Mutations in a helical minibinder against a DUF3299 protein

The target, a DUF3299 domain-containing protein from Rhodobacterales: MSVGKLALATAGVAAATTLSAAEPDAWSLLKEIEITEHVTETEYEVRKSYPPALAEGREIEIEITGYATPALPGEMIQDLLMVSDMGLCPFCGSLEHGATLAVSLAEPIPVIDDQTRLTLRGTLSPVTDPETWQSVVLKNAQIIRN

The starting binder, 72 residues long: SKTLARMAFETKQFAKEAKKFIDRIEENIEKVKNGENVDMAIELILKSLDLLRHKAGKFIEKMKELIKELLQ

Co-folded model of the target and the binder:
């Protein structure tokens, strides 16, 4: 009878730690996000279904490597569009949801060349607003070197 | 109609995106008026216009597709 109580406590600790560490390929996580259209005679809405790590407003810290392009022209930039592959269009629409990531940097940086290979760390946050195709944003992102 | 609802959505989306580039153009026009970094400001205006043209082109093509659907 007492043996069951001890097993319960041990199992709870191990499960939480393992799931946090299991996201080495952030692009694969992004591809799990499903985007669907809800269309009526008067409304067009974009609805998102998130994997558990991002469900119910959850945010996670990730590191992600990709090719970054400034979202807007400027001498200083704070917003980037990341793609997983140099052949992908950073300004193309929602058709490639799992291959493009919007980034908001923690601090502005001097402008960089289009499609610069960077590794970023930041908070991946769901965007549930039904009036946008955007499904996530990487917030407070910092450029890190390997 | 469902097609009209989608056209309204796409138009609103484009307007939101276009506003970002227009605001950036206005910022740089103000720099030119004040004589601040004029060569750079002009370059940024031209790049912003080029990106806006790209966005507008994609919007136009999507709208043409939806109009084709509407006319069946």
């Amino acid at each position: 009878m007492s043996v069951g109580k001890l097993a319960l406590a041990t199992a709870g600790v191990a499960a939480a730690t393992t799931l946090s560490a299991a996201e080495p390929d952030a692009w694969s996580l992004l591809k799990e996000i499903e985007i669907t259209e809800h269309v009526t005679e008067t409304e067009y809405e974009v609805r998102k279904s998130y994997p558990p790590a991002l469900a119910e407003g959850r945010e996670i810290e990730i590191e992600i490597t990709g090719y970054a392009t400034p979202a807007l022209p400027g001498e200083m930039i704070q917003d980037l569009l990341m793609v997983s592959d140099m052949g992908l269009c950073p300004f193309c629409g929602s058709l490639e949801h799992g291959a493009t990531l919007a980034v908001s940097l923690a601090e502005p940086i001097p402008v960089i060349d289009d499609q610069t290979r960077l590794t970023l760390r930041g908070t991946l946050s769901p965007v549930t607003d039904p009036e946008t195709w955007q499904s996530v944003v990487l917030k407070n992102a910092q450029i890190i070197r390997n | 109609s469902k097609t009209l609802a989608r056209m309204a959505f796409e138009t609103k989306q484009f307007a939101k995106e276009a506003k970002k580039f227009i605001d950036r153009i206005e910022e740089n026009i103000e720099k030119v008026k004040n004589g601040e970094n004029v060569d750079m400001a002009i370059e940024l205006i031209l790049k912003s216009l080029d990106l806006l043209r790209h966005k507008a082109g994609k919007f136009i093509e999507k709208m043409k597709e939806l109009i084709k659907e509407l006319l069946q």

The site is built from target strands and loops. The binder's first helix begins against the target stretch from Glu37 to Val46, passes target Glu131 and Trp133, and reaches the target loop from Leu72 to Glu75. Its second helix runs back from that loop to target Phe91 and Cys92. All structures here are predicted, and every judgment of binding is calculated from them rather than measured. Each mutant of the binder is compared with the working design, the best one so far.

With Gln13Thr, predicted affinity falls sharply. Binder Gln13, in the first helix, only grazes target Glu131 and Thr132, yet the mutant cannot be placed reliably on the target. Threonine is shorter and less suited to a helix, but such light contacts do not explain the size of the loss.

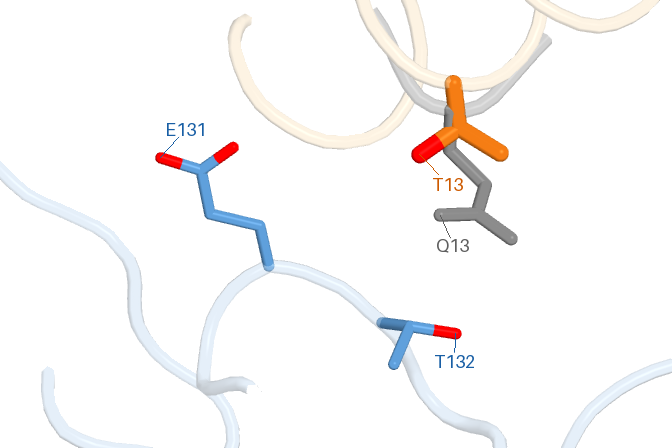
Gln13Thr laid onto the working design's pose, with the old side chain gray, the new one orange, and target Glu131 and Thr132 blue. Each close-up shows one of several predicted models, with close polar atoms joined by dashes; the discussion ignores those that don't recur across predictions.

Phe21Ile brings a large predicted loss. The binder's ring, farther along the first helix, rests against target Leu72 and Pro73, and without it the binding arrangement becomes uncertain. At this stage the design may depend on nonpolar contact that the smaller isoleucine cannot supply.

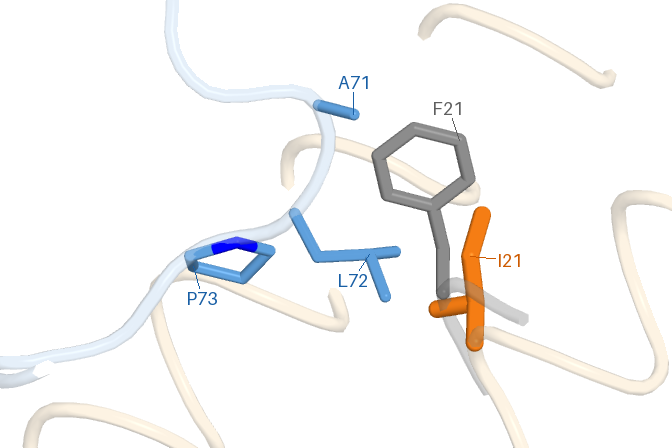
Phe21Ile beside target Ala71, Leu72 and Pro73.

Phe9His+Gln13Arg is strongly disfavored by the calculation. Binder Phe9, in the first helix, lies among target Tyr44, Val46, Glu131 and Trp133. The mutant makes this ring more polar and adds a positive charge one turn away. No dependable complex emerges, and the two effects cannot be separated.

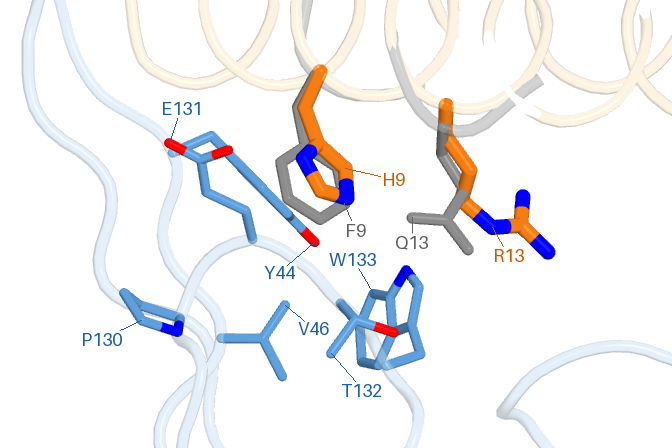
Phe9His+Gln13Arg overlaid on the working pose near target Tyr44, Val46, Glu131 and Trp133.

Arg6Tyr makes the modelled interaction much weaker. In the first helix, binder Arg6 forms a salt bridge with target Glu37 and leans on target Tyr44. Tyrosine cannot replace the charge, which may be why the mutant has no clear placement.

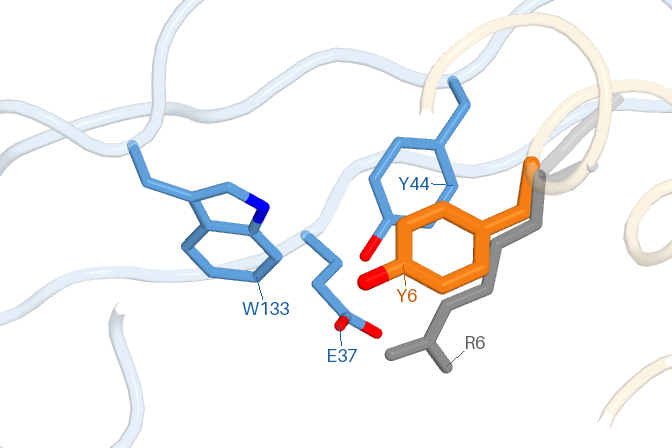
Arg6Tyr overlaid on the working pose near target Glu37, Tyr44 and Trp133.

For Ser1Arg, predicted affinity decreases steeply, and the model of the complex is unreliable. The binder's terminal serine makes a backbone hydrogen bond to target Glu41. Arginine could in principle keep that bond and complement the acid, so the contacts leave this result unexplained.

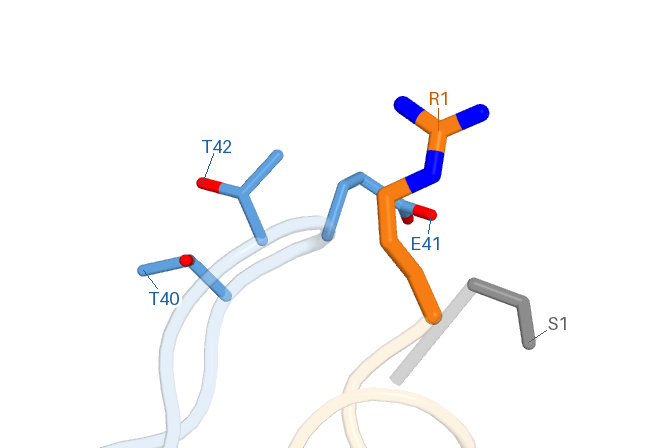
Ser1Arg overlaid on the working pose near target Thr40, Glu41 and Thr42.

Lys12Glu+Lys20Asp gives a large predicted loss, with no settled binding geometry. Both lysines belong to the binder's first helix, where Lys12 brushes target Glu131 and Lys20 lies against target Leu72. Turning both into acids plausibly sets up repulsion with this glutamate-rich site, though either mutation could dominate.

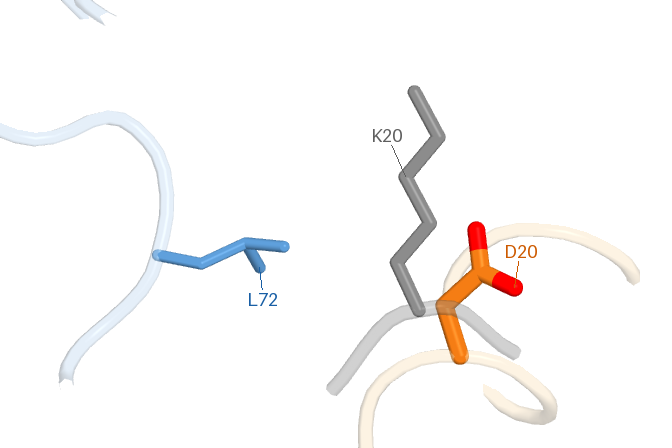
Lys20Asp overlaid on the working pose near target Leu72.

With Gln13Met, the modelled interaction gets far weaker and the binder's position is uncertain. Methionine suits a helix and roughly matches glutamine in length, so the shape argument made for threonine does not cover both. What both lack is the amide, suggesting a polar role near target Glu131 and Thr132.

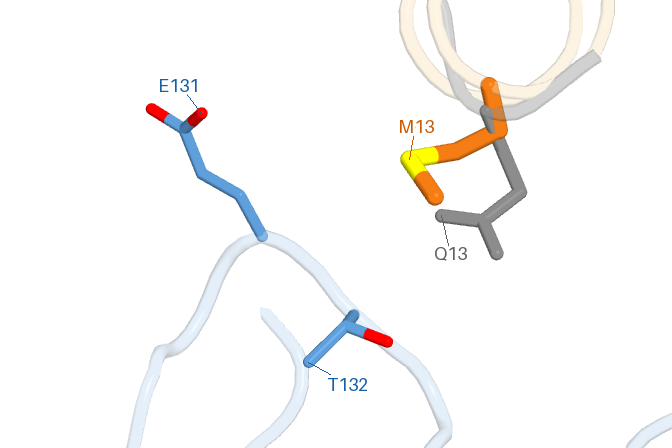
Gln13Met overlaid on the working pose near target Glu131 and Thr132.

Lys58Ile raises predicted affinity, and this mutant becomes the working design. Old and new side chains alike reach from the second helix to target Cys92. Isoleucine probably suits that nonpolar spot because it covers it without bringing a charge. The gain comes even though binder Ser1 loses its bond to target Glu41 and binder Ala5 loses contact with target Thr42 and Glu43.

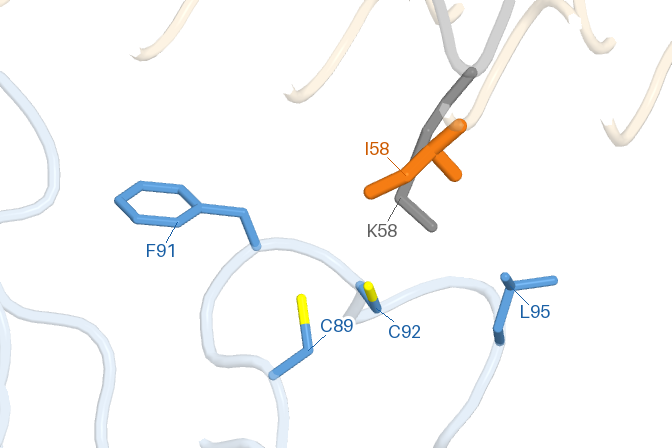
Lys58Ile beside target Cys89, Phe91, Cys92 and Leu95.

Phe9His, now on its own, leaves predicted affinity about level and is not kept. Histidine stays against target Tyr44, gives up target Val46 and Trp133, and hydrogen bonds to the backbone of target Glu131. Binder Arg6 also adds packing with target Glu37 and Val39. The new interactions seem to offset the lost ones.

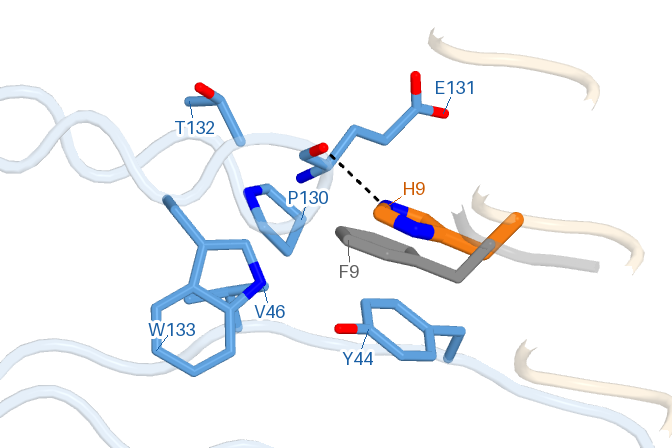
Phe9His among target Tyr44, Val46, Glu131 and Trp133.

Phe9Ile lowers predicted affinity. Isoleucine still meets target Tyr44, Val46 and Trp133, but not Glu131. Nearby contacts shift: binder Lys16 gains a salt bridge with target Asp129, for example, while binder Arg6 leaves target Tyr44 and binder Gln13 loses the hydrogen bond it makes to the target Glu131 backbone in the working design. Since histidine is tolerated, a flat ring appears to matter more here than hydrophobicity alone.

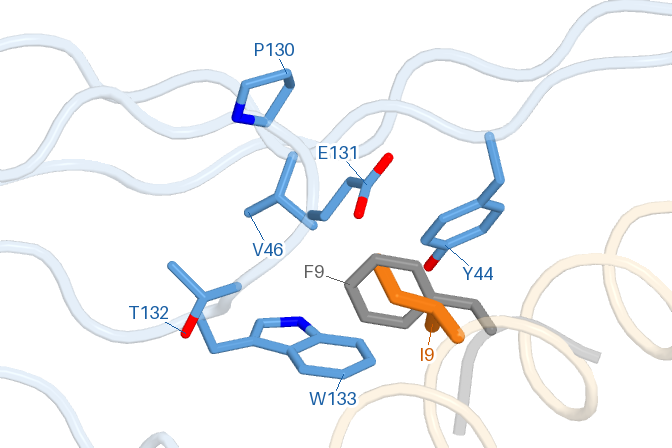
Phe9Ile among target Tyr44, Val46, Glu131 and Trp133.

Ala5Val is favored by the calculation and joins Lys58Ile in the working design. Alanine, early in the first helix, hardly reaches target Val39 and Tyr44. Valine fits against both, along with target Glu41, Thr42 and Glu43, so its extra methyl groups appear to fill spare room. Binder Ser1 also regains its bond to target Glu41, and binder Arg6 picks up target Val39.

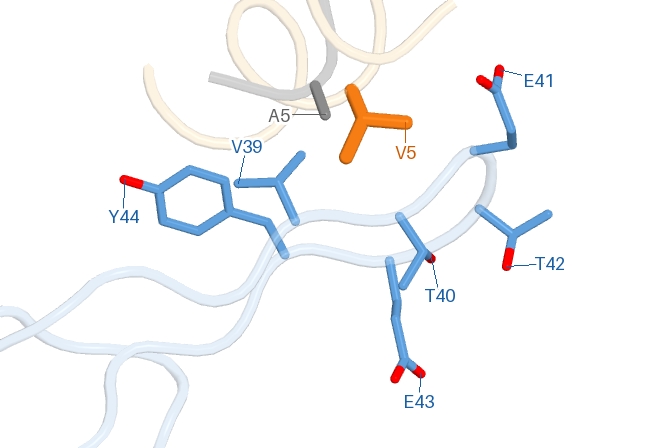
Ala5Val beside the target stretch from Val39 to Tyr44.

Phe9His, repeated with binder Val5 present, makes little difference to predicted affinity, and phenylalanine stays. Histidine again keeps target Tyr44, loses target Val46 and bonds to the target Glu131 backbone. Binder Gln13 loses its own bond to that backbone, so one polar contact may simply replace another.

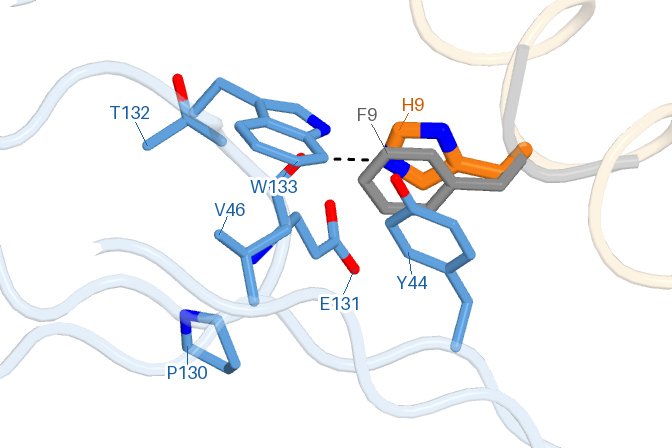
Phe9His with target Tyr44, Val46 and Pro130 to Trp133.

With Phe21Ile+Leu44Ile, predicted affinity increases, and both mutations are carried forward. In the second helix, binder Ile44 keeps leucine's contacts with target Pro73 and Gly74 and extends to target Glu75. Binder Ile21 merely skims target Leu72, where phenylalanine covered it and Pro73. Binder Lys20 and Leu51 also part from target Leu72 and Pro73, respectively, and binder Lys47 loses a salt bridge with target Asp114.

The pair may seat the helices better around this target loop, although the contacts alone hardly explain a gain. Phe21Ile by itself is strongly disfavored in the starting design, but the background has changed and Leu44Ile is not tested alone, so neither can take the credit.

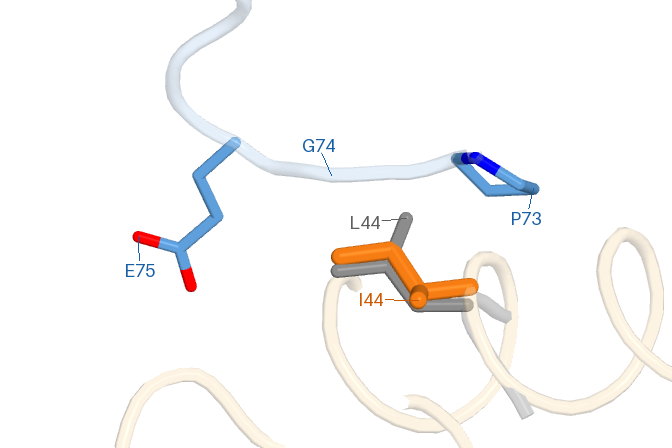
Leu44Ile beside target Pro73, Gly74 and Glu75.

Lys12Tyr+Ile21Phe causes a steep fall in predicted affinity, leaving no trustworthy model of the complex. Binder Lys12 by now forms a salt bridge with target Glu131, which tyrosine cannot maintain. That is one plausible cause, but the restored ring near target Leu72 might also fit poorly alongside binder Ile44.

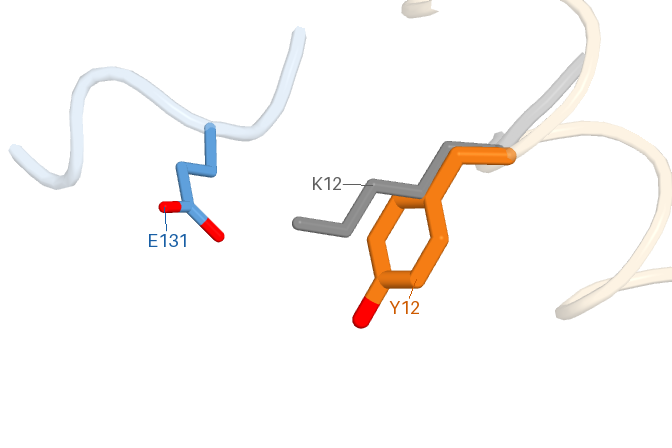
Lys12Tyr overlaid on the working pose near target Glu131.

After Ser1His, the modelled interaction is about as strong as before, and serine is retained. The backbone hydrogen bond to target Glu41 gives way to a glancing contact, suggesting that this bond contributes little.

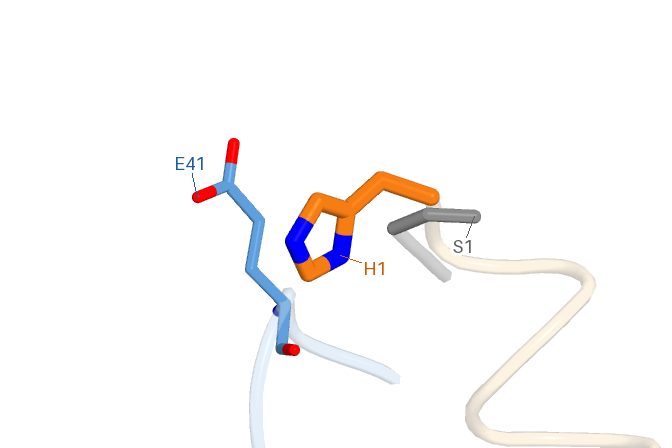
Ser1His beside target Glu41.

Glu10Gly+Asn37Gln leaves predicted affinity essentially unchanged and is not adopted. Binder Glu10, in the first helix, only brushes target Trp133, while binder Asn37, in the loop between the helices, hydrogen bonds to target Glu75. Neither replacement holds a consistent contact, and binder Lys31 and Met40 also let go of target Glu75. These interactions seem dispensable, unless the two mutations offset each other.

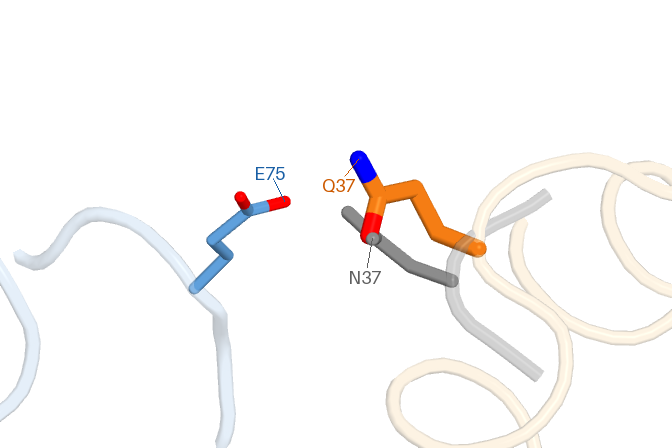
Asn37Gln near target Glu75.

The best design overall is Ala5Val+Phe21Ile+Leu44Ile+Lys58Ile, a large predicted gain over the start: SKTLVRMAFETKQFAKEAKKIIDRIEENIEKVKNGENVDMAIEIILKSLDLLRHKAGIFIEKMKELIKELLQ

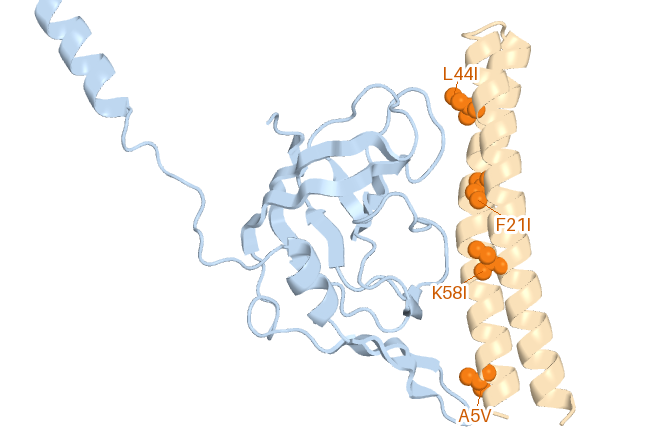
The final complex, with the target pale blue, the binder pale orange, and side chains that differ from the start as orange spheres.

Against this target, the predictions favor compact nonpolar contacts combined with positive charges facing the target's glutamates. On the binder's first helix, that means valine at position 5 against target Val39 to Tyr44, arginine at 6 for target Glu37, and a flat ring, phenylalanine or histidine, at 9 against target Tyr44. Glutamine is preferred at binder position 13, where it bonds to the backbone of target Glu131 while binder Lys12 and Lys16 pair with that residue's charge. On the second helix, the predictions favor isoleucine at 58 against target Cys92, and isoleucine at 44 along target Pro73 to Glu75, the latter supported only together with binder Ile21.

The calculation disfavors tyrosine at binder position 6, isoleucine at 9, and threonine or methionine at 13, as well as both double mutants that remove Lys12. Arginine at 1 and a lone isoleucine at 21 are also best avoided, at least in the starting background. There appears to be more freedom at binder positions 10 and 37, where contacts can be lost with little change in predicted affinity.